Nanobody mutations against an MmcQ-like protein

Target, an MmcQ-like protein or one domain of it: MLTEERFCKLALGFPEAVQSGHFDVTDFRVRGKIFATLRPKDGRAVVKLSPDEQRLLMETAAGQFEPIPGSWGQRGWTRVVLDMADEASVRHAMAMGWRSVAPKTLLQAAP

Starting nanobody, numbered sequentially along the chain: DVQLVESGGGLVQPGGSLRLSCAASESIDENYLMAWYRQGPGEQRELVAVILPFGETKYADSVKGRFTISRDNAKNMVYLLMSNLRPEDTAVYYCNRYLEGPWGQGTQVTVSS

A model of the two together, with the target as the first chain:
């Protein structure tokens, strides 16, 4: 089980990650692009993955990740099942999401 | 920076409908949250609607059930369909990549009999 508070702290640990909010939705961005969201009202968390990464995580971390319905899920947007998720698996997923949207210059500068 | 140009505003009677358009000068990356805001006379700009990267939408309580935000990434467009318009919806409407970049000129919507 991963709390919403821990989900937020994990997301903010990535280089240049910023938290923003609108209505009842929290989002996490690097240079304007969203790599994770949290919807406290629904208890839903979402991370951006590639389709291959999504498939791999669903196989290796069974029950923790589900694709968003429709074409967005097919593109790799993935629901994190917070009640079933462990912190290490979510940190790994977030790292992949952050890297997928971070600009190349930031990826090259990262230690 | 991307430029966003709003259009589709006008004068409409209460109960009427308008469709606002927002054209982007560059491709709108699917990873951006897009939003519509409005600013009425003497009021602060307020968030009206958002559309998340994965297509979910959220609305201010004052417009819920009457307004629909959508996006067409292939055409670099964001839309706001407004129905059952009320005088209180009179405002200049702006689109933006939420918290990103400068504001455009907006498009005026005036609802009066």
């Amino acid at each position: 089980m991963l709390t919403e508070e821990r989900f937020c702290k994990l997301a903010l640990g990535f280089p240049e990650a910023v938290q923003s909010g609108h209505f009842d939705v929290t989002d996490f961005r690097v240079r304007g692009k969203i790599f994770a969201t949290l919807r406290p009202k629904d208890g839903r968390a979402v991370v951006k993955l590639s389709p291959d990464e999504q498939r791999l995580l669903m196989e290796t971390a069974a029950g923790q990740f589900e694709p968003i319905p429709g074409s967005w899920g097919q593109r790799g947007w993935t629901r994190v099942v917070l009640d079933m998720a462990d912190e290490a698996s979510v940190r790994h997923a977030m790292a992949m999401g952050w890297r997928s949207v971070a600009p190349k210059t930031l990826l090259q500068a990262a230690p | 920076d991307v430029q966003l140009v709003e259009s589709g505003g006008g004068l409409v009677q209460p109960g009427g409908s308008l469709r606002l358009s927002c054209a982007a000068s560059e491709s709108i990356d699917e990873n951006y949250l897009m939003a519509w805001y409005r600013q009425g006379p003497g009021e602060q700009r307020e968030l009206v609607a958002v559309i998340l990267p994965f297509g979910e939408t959220k609305y201010a309580d004052s417009v819920k059930g009457r307004f629909t935000i959508s996006r067409d990434n292939a055409k670099n467009m964001v839309y706001l369909l407004m129905s059952n318009l009320r005088p209180e919806d009179t405002a200049v409407y702006y689109c933006n990549r939420y918290l990103e970049g400068p504001w455009g000129q907006g498009t005026q919507v005036t609802v009066s009999s």

All structures here are computed, and every verdict on binding comes from a prediction, not a measurement.

Mutant 1. Two mutations go into the binder's CDR2: valine 50 to leucine and proline 53 to asparagine. Neither original residue has dependable contacts, because the starting design cannot be placed reliably on the target. The mutant is a poorer predicted binder. Its placement is also uncertain, so no contacts explain the result, and the starting design remains the incumbent.

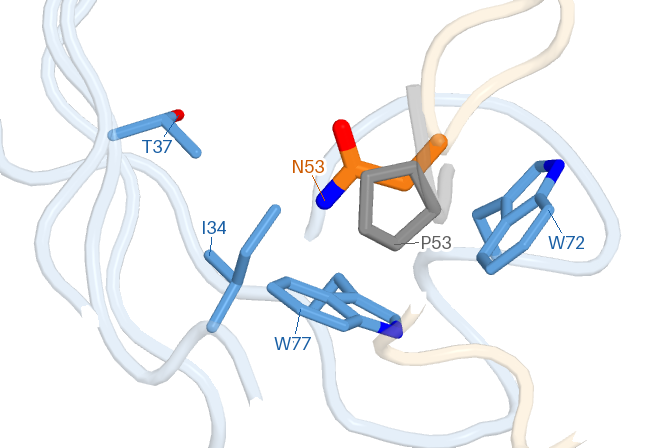
Proline 53 to asparagine near target Ile34, Thr37, Trp72 and Trp77, with the old side chain gray, the new one orange and target residues blue. In every panel, a dashed line is a polar contact in that particular model; the text counts only contacts that most of the models share.

Mutant 2. Phenylalanine 54 to glycine is paired with lysine 58 to arginine, both at CDR2 positions with no established contacts. The modelled interface improves, and this mutant becomes the incumbent. It has a credible placement, with Gly54 grazing target Ile68 and Trp72. Arg58 lies against target Phe23, Asp24, Val25 and Arg39, forming a salt bridge with Asp24 despite the like charge of Arg39. Arginine's broad, flat end may suit this mixed patch, but either mutation could be responsible.

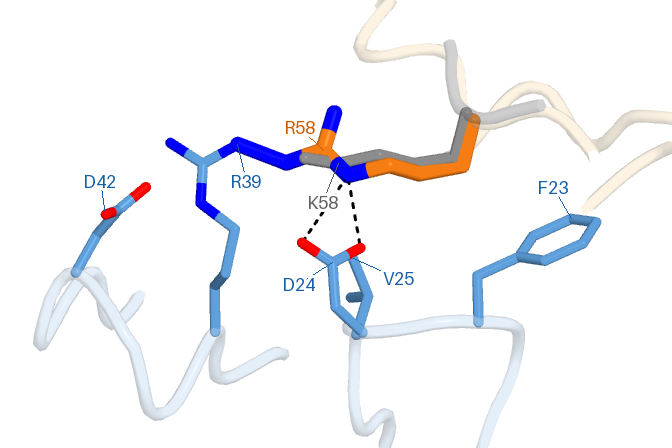
Lysine 58 to arginine beside target Phe23, Asp24, Val25, Arg39 and Asp42.

Mutant 3. The mutations are asparagine 31 to glutamine in CDR1 and glycine 54 to tryptophan. Asn31 touches target Lys33, Trp77 and Val101 and hydrogen-bonds to the backbone of Ile34, while Gly54 only grazes the target. This is a poorer predicted binder and is set aside. It cannot be docked with confidence, which leaves open whether the fault lies with one enlarged side chain or with the pair in these surroundings.

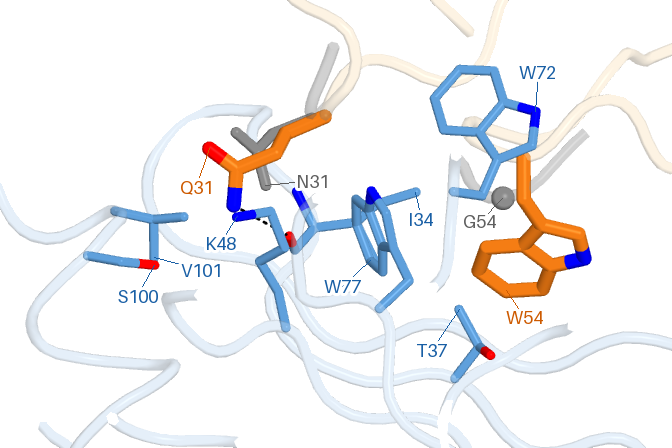
Asparagine 31 to glutamine and glycine 54 to tryptophan, with target Ile34, Lys48, Trp72, Trp77 and Val101.

Mutant 4. Glycine 55 to serine accompanies arginine 58 to tyrosine. Gly55 brushes target Trp72, and Arg58 holds the salt bridge to target Asp24. The modelled interface deteriorates, so mutant 2 stays. No dependable placement emerges. Tyrosine cannot keep the charge pair, a plausible cost, though the serine may contribute.

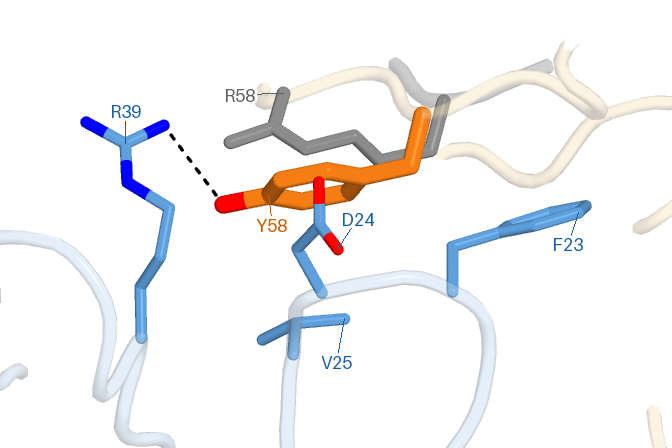
Arginine 58 to tyrosine near target Phe23, Asp24, Val25 and Arg39.

Mutant 5. The only mutation is proline 53 to leucine, at a residue resting on target Ile34 and Trp77. The result is a much poorer predicted binder, which is dropped. Its position on the target is unresolved. Proline restricts the backbone, so removing it may loosen CDR2 while neighboring position 54 is a flexible glycine with little hold on the target.

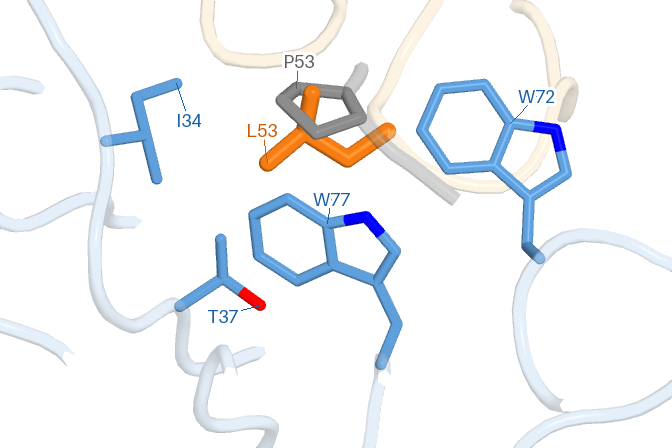
Proline 53 to leucine near target Ile34, Thr37, Trp72 and Trp77.

Mutant 6. Asparagine 31 to phenylalanine comes with arginine 58 to glutamate. Asn31 bonds to the backbone of target Ile34, and Arg58 pairs with target Asp24. The modelled interface deteriorates sharply and the incumbent stands. The model finds no settled arrangement. Phenylalanine has no side-chain hydrogen-bonding group, and glutamate would bring negative charge toward Asp24, so either could be the cause.

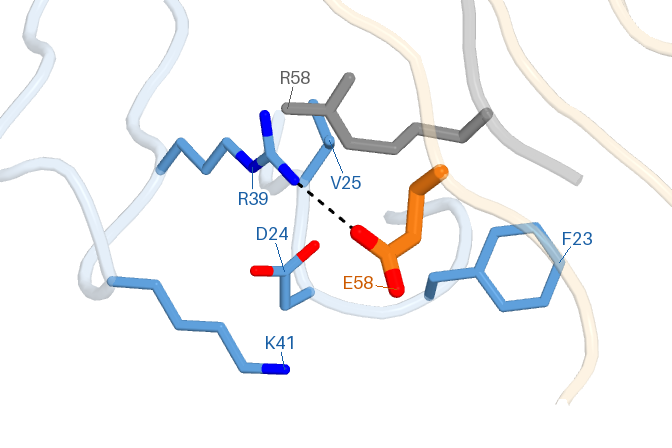
Arginine 58 to glutamate near target Phe23, Asp24, Val25, Arg39 and Lys41.

Mutant 7. Glycine 55 to aspartate adds a side chain where the binder only brushes target Trp72. Predicted binding is essentially unchanged, and the mutation is not kept. Asp55 touches and hydrogen-bonds to Trp72, which binder Pro53 now also reaches. The cost of drawing a charged group out of water may offset these contacts.

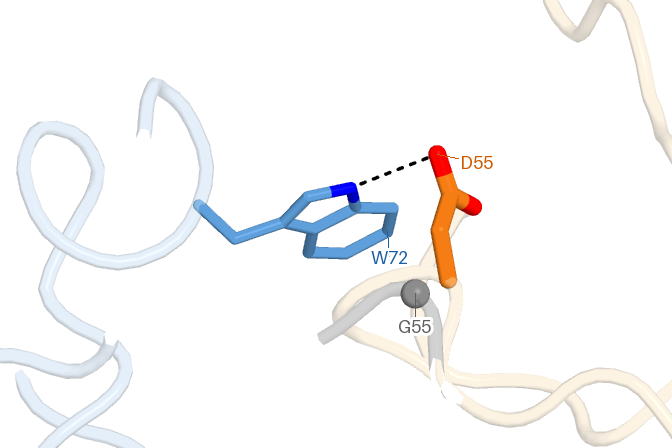
Glycine 55 to aspartate beside target Trp72.

Mutant 8. Proline 53 to leucine is combined with glycine 54 to tryptophan. Pro53 rests on target Ile34 and Trp77, and Gly54 skims Ile68 and Trp72. This mutant is a better predicted binder and takes over as incumbent. Leu53 keeps the proline's partners, while Trp54 lies against target Val46, Ile68 and Trp72. Binder Leu52 gains contact with target His22 and Phe23, although some CDR1 contacts go, including a salt bridge from Glu30 to target Lys48. Since Leu53 alone does badly, the tryptophan probably supplies a hydrophobic anchor that makes the proline dispensable.

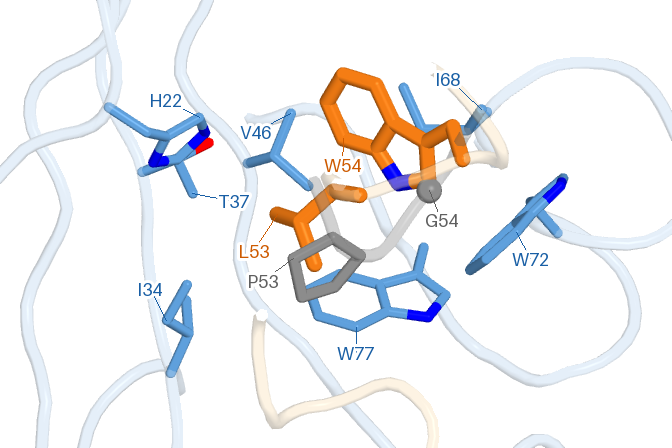
Glycine 54 to tryptophan and proline 53 to leucine, with target His22, Ile34, Val46, Ile68, Trp72 and Trp77.

Mutant 9. Leucine 53 to serine is joined by glutamate 100 to tryptophan in CDR3. Leu53 covers target Ile34 and Trp77, while Glu100 touches target Gly32 and forms a salt bridge with Arg29. The modelled interface deteriorates greatly, and mutant 8 is retained. The complex is too uncertain to read, but giving up hydrophobic contact and a charge pair together is a likely explanation.

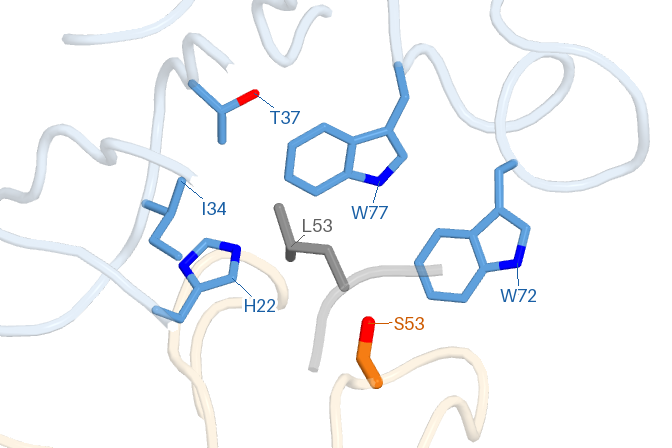
Leucine 53 to serine, laid onto the earlier design's pose, near target His22, Ile34, Trp72 and Trp77.

Mutant 10. CDR1 receives asparagine 31 to histidine and tyrosine 32 to lysine. Asn31 contacts target Lys33 and Trp77 and bonds to the Ile34 backbone, and Tyr32 lies over target Gly32 and Lys33. A much poorer predicted binder results and is discarded. It has no reliable placement. The new lysine may be repelled by target Lys33, or histidine's ring may fit badly where an amide sat.

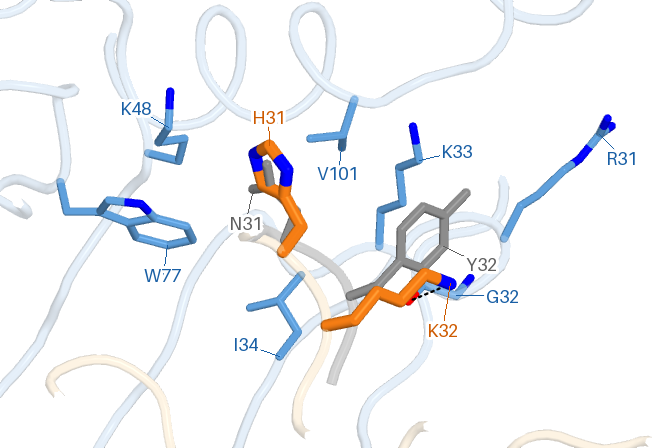
Asparagine 31 to histidine and tyrosine 32 to lysine near target Gly32, Lys33, Ile34 and Trp77.

Mutant 11. Glutamate 30 to aspartate and leucine 53 to valine each remove one carbon. Glu30 lies against target Trp72, Arg75 and Trp77, with a salt bridge to Arg75 and a hydrogen bond to Trp77. Leu53 touches Ile34 and Trp77 on the target. The modelled interface deteriorates severely, leaving the incumbent in place. No trustworthy docking remains, perhaps because one or both shorter side chains fall short of their partners.

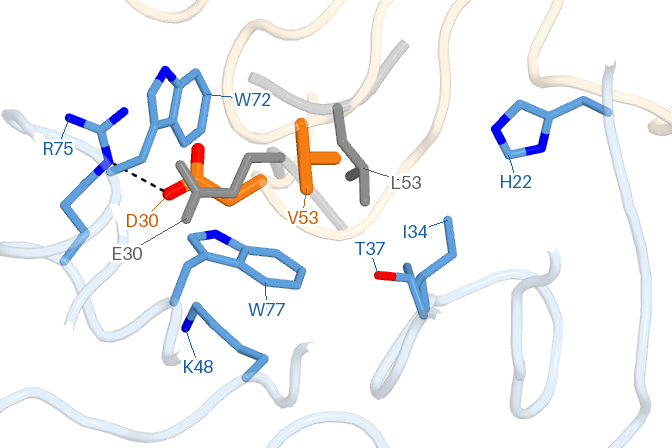
Glutamate 30 to aspartate and leucine 53 to valine near target Ile34, Trp72, Arg75 and Trp77.

Mutant 12. Leucine 33 to valine in CDR1 is tested with tryptophan 54 to phenylalanine. Leu33 touches target His22 and Ile34, and Trp54 touches target Val46, Ile68 and Trp72. The mutant is a poorer predicted binder and is not adopted. Phe54 adds target Arg44 and Trp77 to its neighbors, and binder Glu30 and Glu56 gain salt bridges. However, Val33 loses Ile34, binder Tyr98 loses its hydrogen bond to target Arg29, and Glu100 leaves target Gly32. These losses may matter more than the gains.

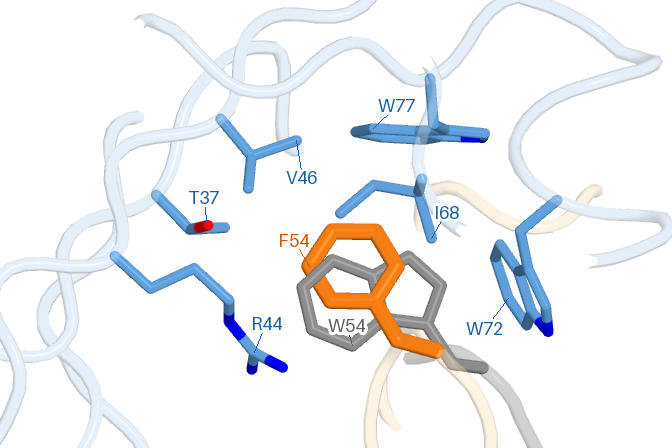
Tryptophan 54 to phenylalanine among target Arg44, Val46, Ile68, Trp72 and Trp77.

Mutant 13. Arginine 58 to histidine goes with tyrosine 98 to valine in CDR3. In the incumbent, Arg58 touches only target Phe23, while Tyr98 rests on target His22 and makes a backbone hydrogen bond to Arg29. The modelled interface deteriorates markedly, so neither mutation is kept. The mutant cannot be positioned reliably. Losing the ring against His22 is a reasonable suspect, but the two effects are not separated.

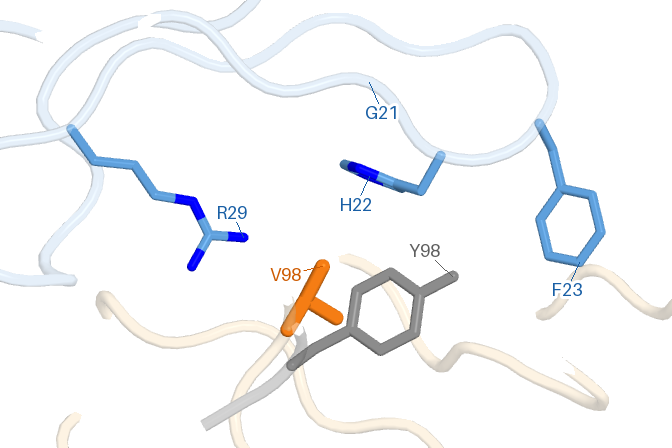
Tyrosine 98 to valine near target Gly21, His22, Phe23 and Arg29.

Mutant 14. Asparagine 31 to glutamine is now tried alone. Asn31 touches target Lys33 and Trp77 and hydrogen-bonds to the Ile34 backbone. This is a much better predicted binder and becomes the incumbent. Gln31 preserves those contacts and also reaches target Lys48, while binder Trp54 loses target Val46. The extra methylene probably extends the amide's reach without disturbing the main-chain pairing with the target strand. Mutant 3 also has Gln31 and Trp54 but retains Pro53, so the benefit appears to depend on Leu53.

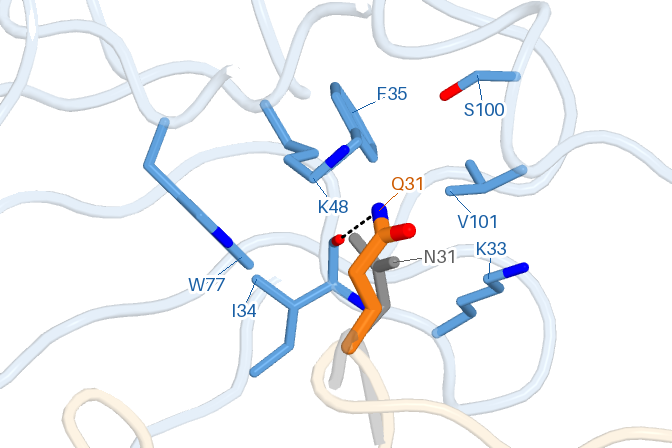
Asparagine 31 to glutamine with target Lys33, Ile34, Phe35, Lys48 and Trp77.

Mutant 15. Aspartate 29 to glutamine alters the CDR1 residue that forms a salt bridge with target Lys33. The modelled interface deteriorates steeply, and mutant 14 stays. The binder no longer has a well-defined position. With only one mutation involved, the likeliest reason is the lost negative charge, though the greater length could also matter.

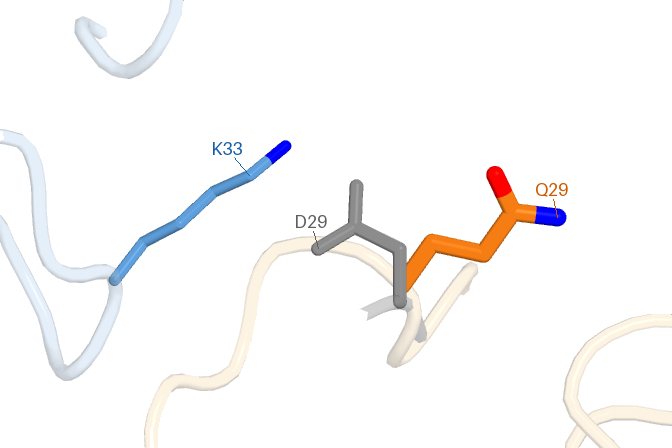
Aspartate 29 to glutamine, laid onto the earlier design's pose, beside target Lys33.

Mutant 16. CDR2 takes leucine 52 to phenylalanine and tryptophan 54 to tyrosine. Leu52 sits against target His22 and Phe23, and Trp54 now against target Ile68, Trp72 and Trp77. The mutant is a far poorer predicted binder and is passed over. Its docking is ambiguous. A ring may crowd position 52, or tyrosine may replace the larger indole inadequately.

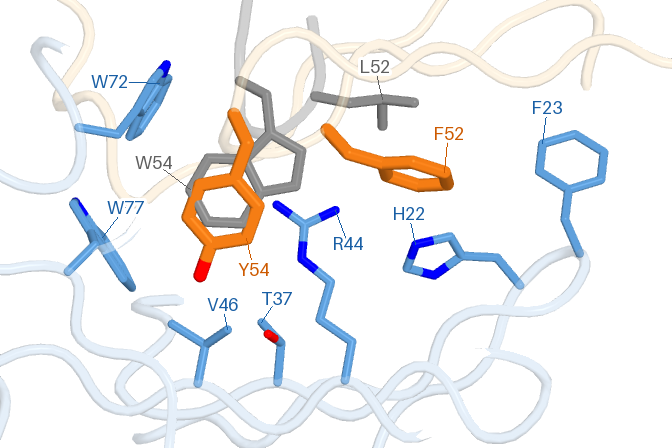
Tryptophan 54 to tyrosine and leucine 52 to phenylalanine near target His22, Phe23, Trp72 and Trp77.

Mutant 17. The mutations are arginine 97 to lysine and leucine 99 to arginine, both in CDR3. Arg97 hydrogen-bonds to the backbone of target Arg31, and Leu99 only skims target Ser20, Gly21 and Arg29. The modelled interface improves, and both mutations enter the incumbent. Lys97 keeps the bond to Arg31, and Arg99 adds one to the backbone of target Gly21. A long hydrogen-bond donor may suit this polar patch better than leucine, although neither mutation is tested alone.

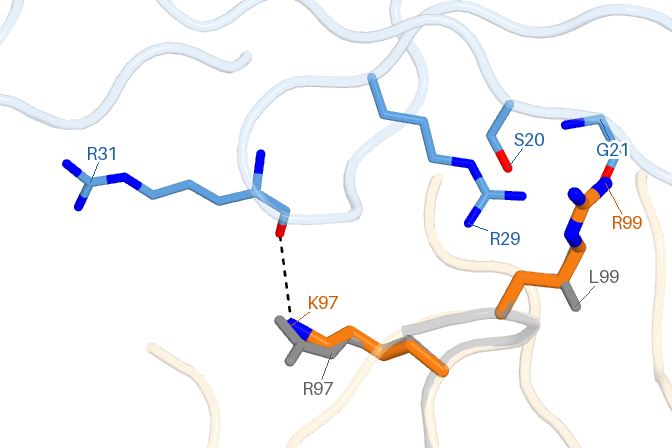
Leucine 99 to arginine and arginine 97 to lysine with target Ser20, Gly21, Arg29 and Arg31.

Mutant 18. Aspartate 29 to asparagine is coupled with leucine 33 to valine. Asp29 pairs with target Lys33, and binder Leu33 contacts target His22 and Ile34. The outcome is a much poorer predicted binder, so mutant 17 holds. No convincing placement is found. Asparagine keeps aspartate's size without its charge, which again points to the salt bridge, but Val33 also appears in the poorer mutant 12.

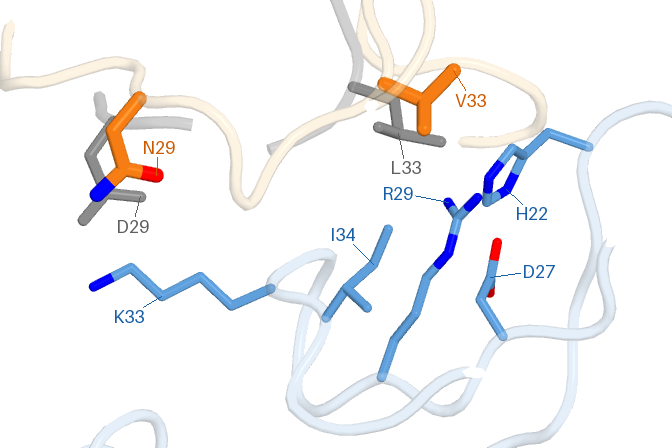
Leucine 33 to valine and aspartate 29 to asparagine near target His22, Asp27, Arg29, Lys33 and Ile34.

Mutant 19. Aspartate 29 to serine is made alongside tyrosine 32 to leucine. Both original residues engage target Lys33, Asp29 by charge and Tyr32 by lying over it and Gly32. The modelled interface deteriorates heavily, and the incumbent is unchanged. The binding position becomes uncertain, plausibly because Lys33 loses both its acidic partner and its aromatic cover.

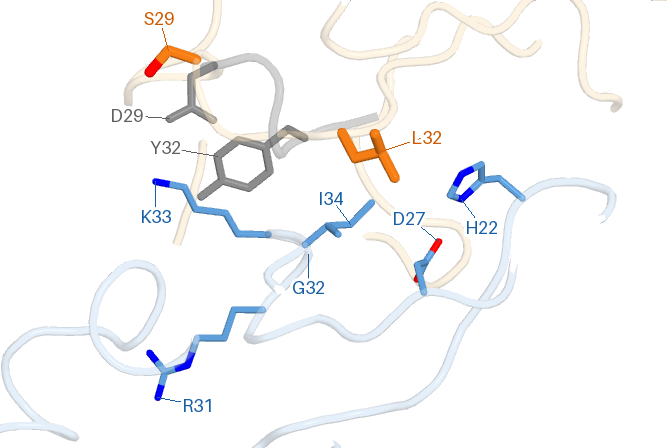
Tyrosine 32 to leucine and aspartate 29 to serine, laid onto the earlier design's pose, near target Gly32, Lys33 and Ile34.

The best design overall is mutant 17, a far better predicted binder than the start, with a confidently modelled interface. It carries Gln31, Leu53, Trp54, Arg58, Lys97 and Arg99.

Final sequence: DVQLVESGGGLVQPGGSLRLSCAASESIDEQYLMAWYRQGPGEQRELVAVILLWGETRYADSVKGRFTISRDNAKNMVYLLMSNLRPEDTAVYYCNKYREGPWGQGTQVTVSS

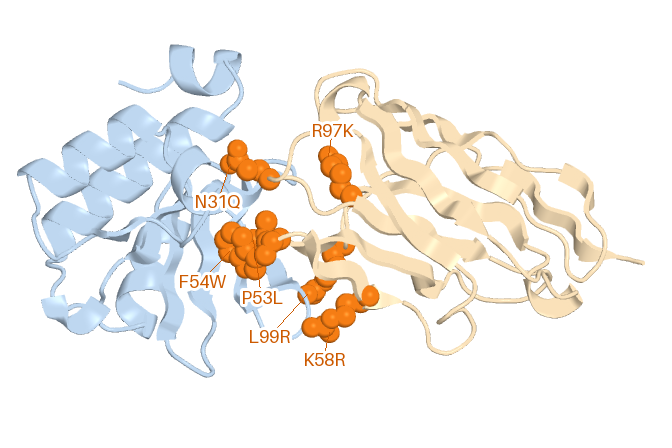
The whole final complex, with the target pale blue, the binder pale orange and the side chains that differ from the start as orange spheres.

The predictions favor a CDR1 that pairs with the target strand at Ile34. The best-supported choices are aspartate at binder position 29 for target Lys33, and glutamine at 31 when Leu53 and Trp54 are present. Less directly, they support Glu30 reaching target Arg75 and Trp77, Tyr32 over target Gly32 and Lys33, and Leu33 against target His22 and Ile34.

In CDR2 they favor hydrophobic contact, with Leu53 on target Trp77 and Trp54 on target Trp72 and Trp77. Binder Val50, Leu52 and Arg58 gather around target Phe23. In CDR3 the favored pattern is mostly polar: Lys97 and Arg99 donate hydrogen bonds to the target backbone, Glu100 pairs with target Arg29, and Tyr98 rests on target His22.

The predictions argue against neutralizing binder position 29 or introducing Leu53 beside Gly54. Shortening positions 30, 33 or 53 and removing the rings at 32 or 98 also look unfavorable, though that evidence comes from paired mutations. Extra contacts alone do not ensure better predicted binding, and a mutation that fares badly in one setting can merit another test once its neighbors change.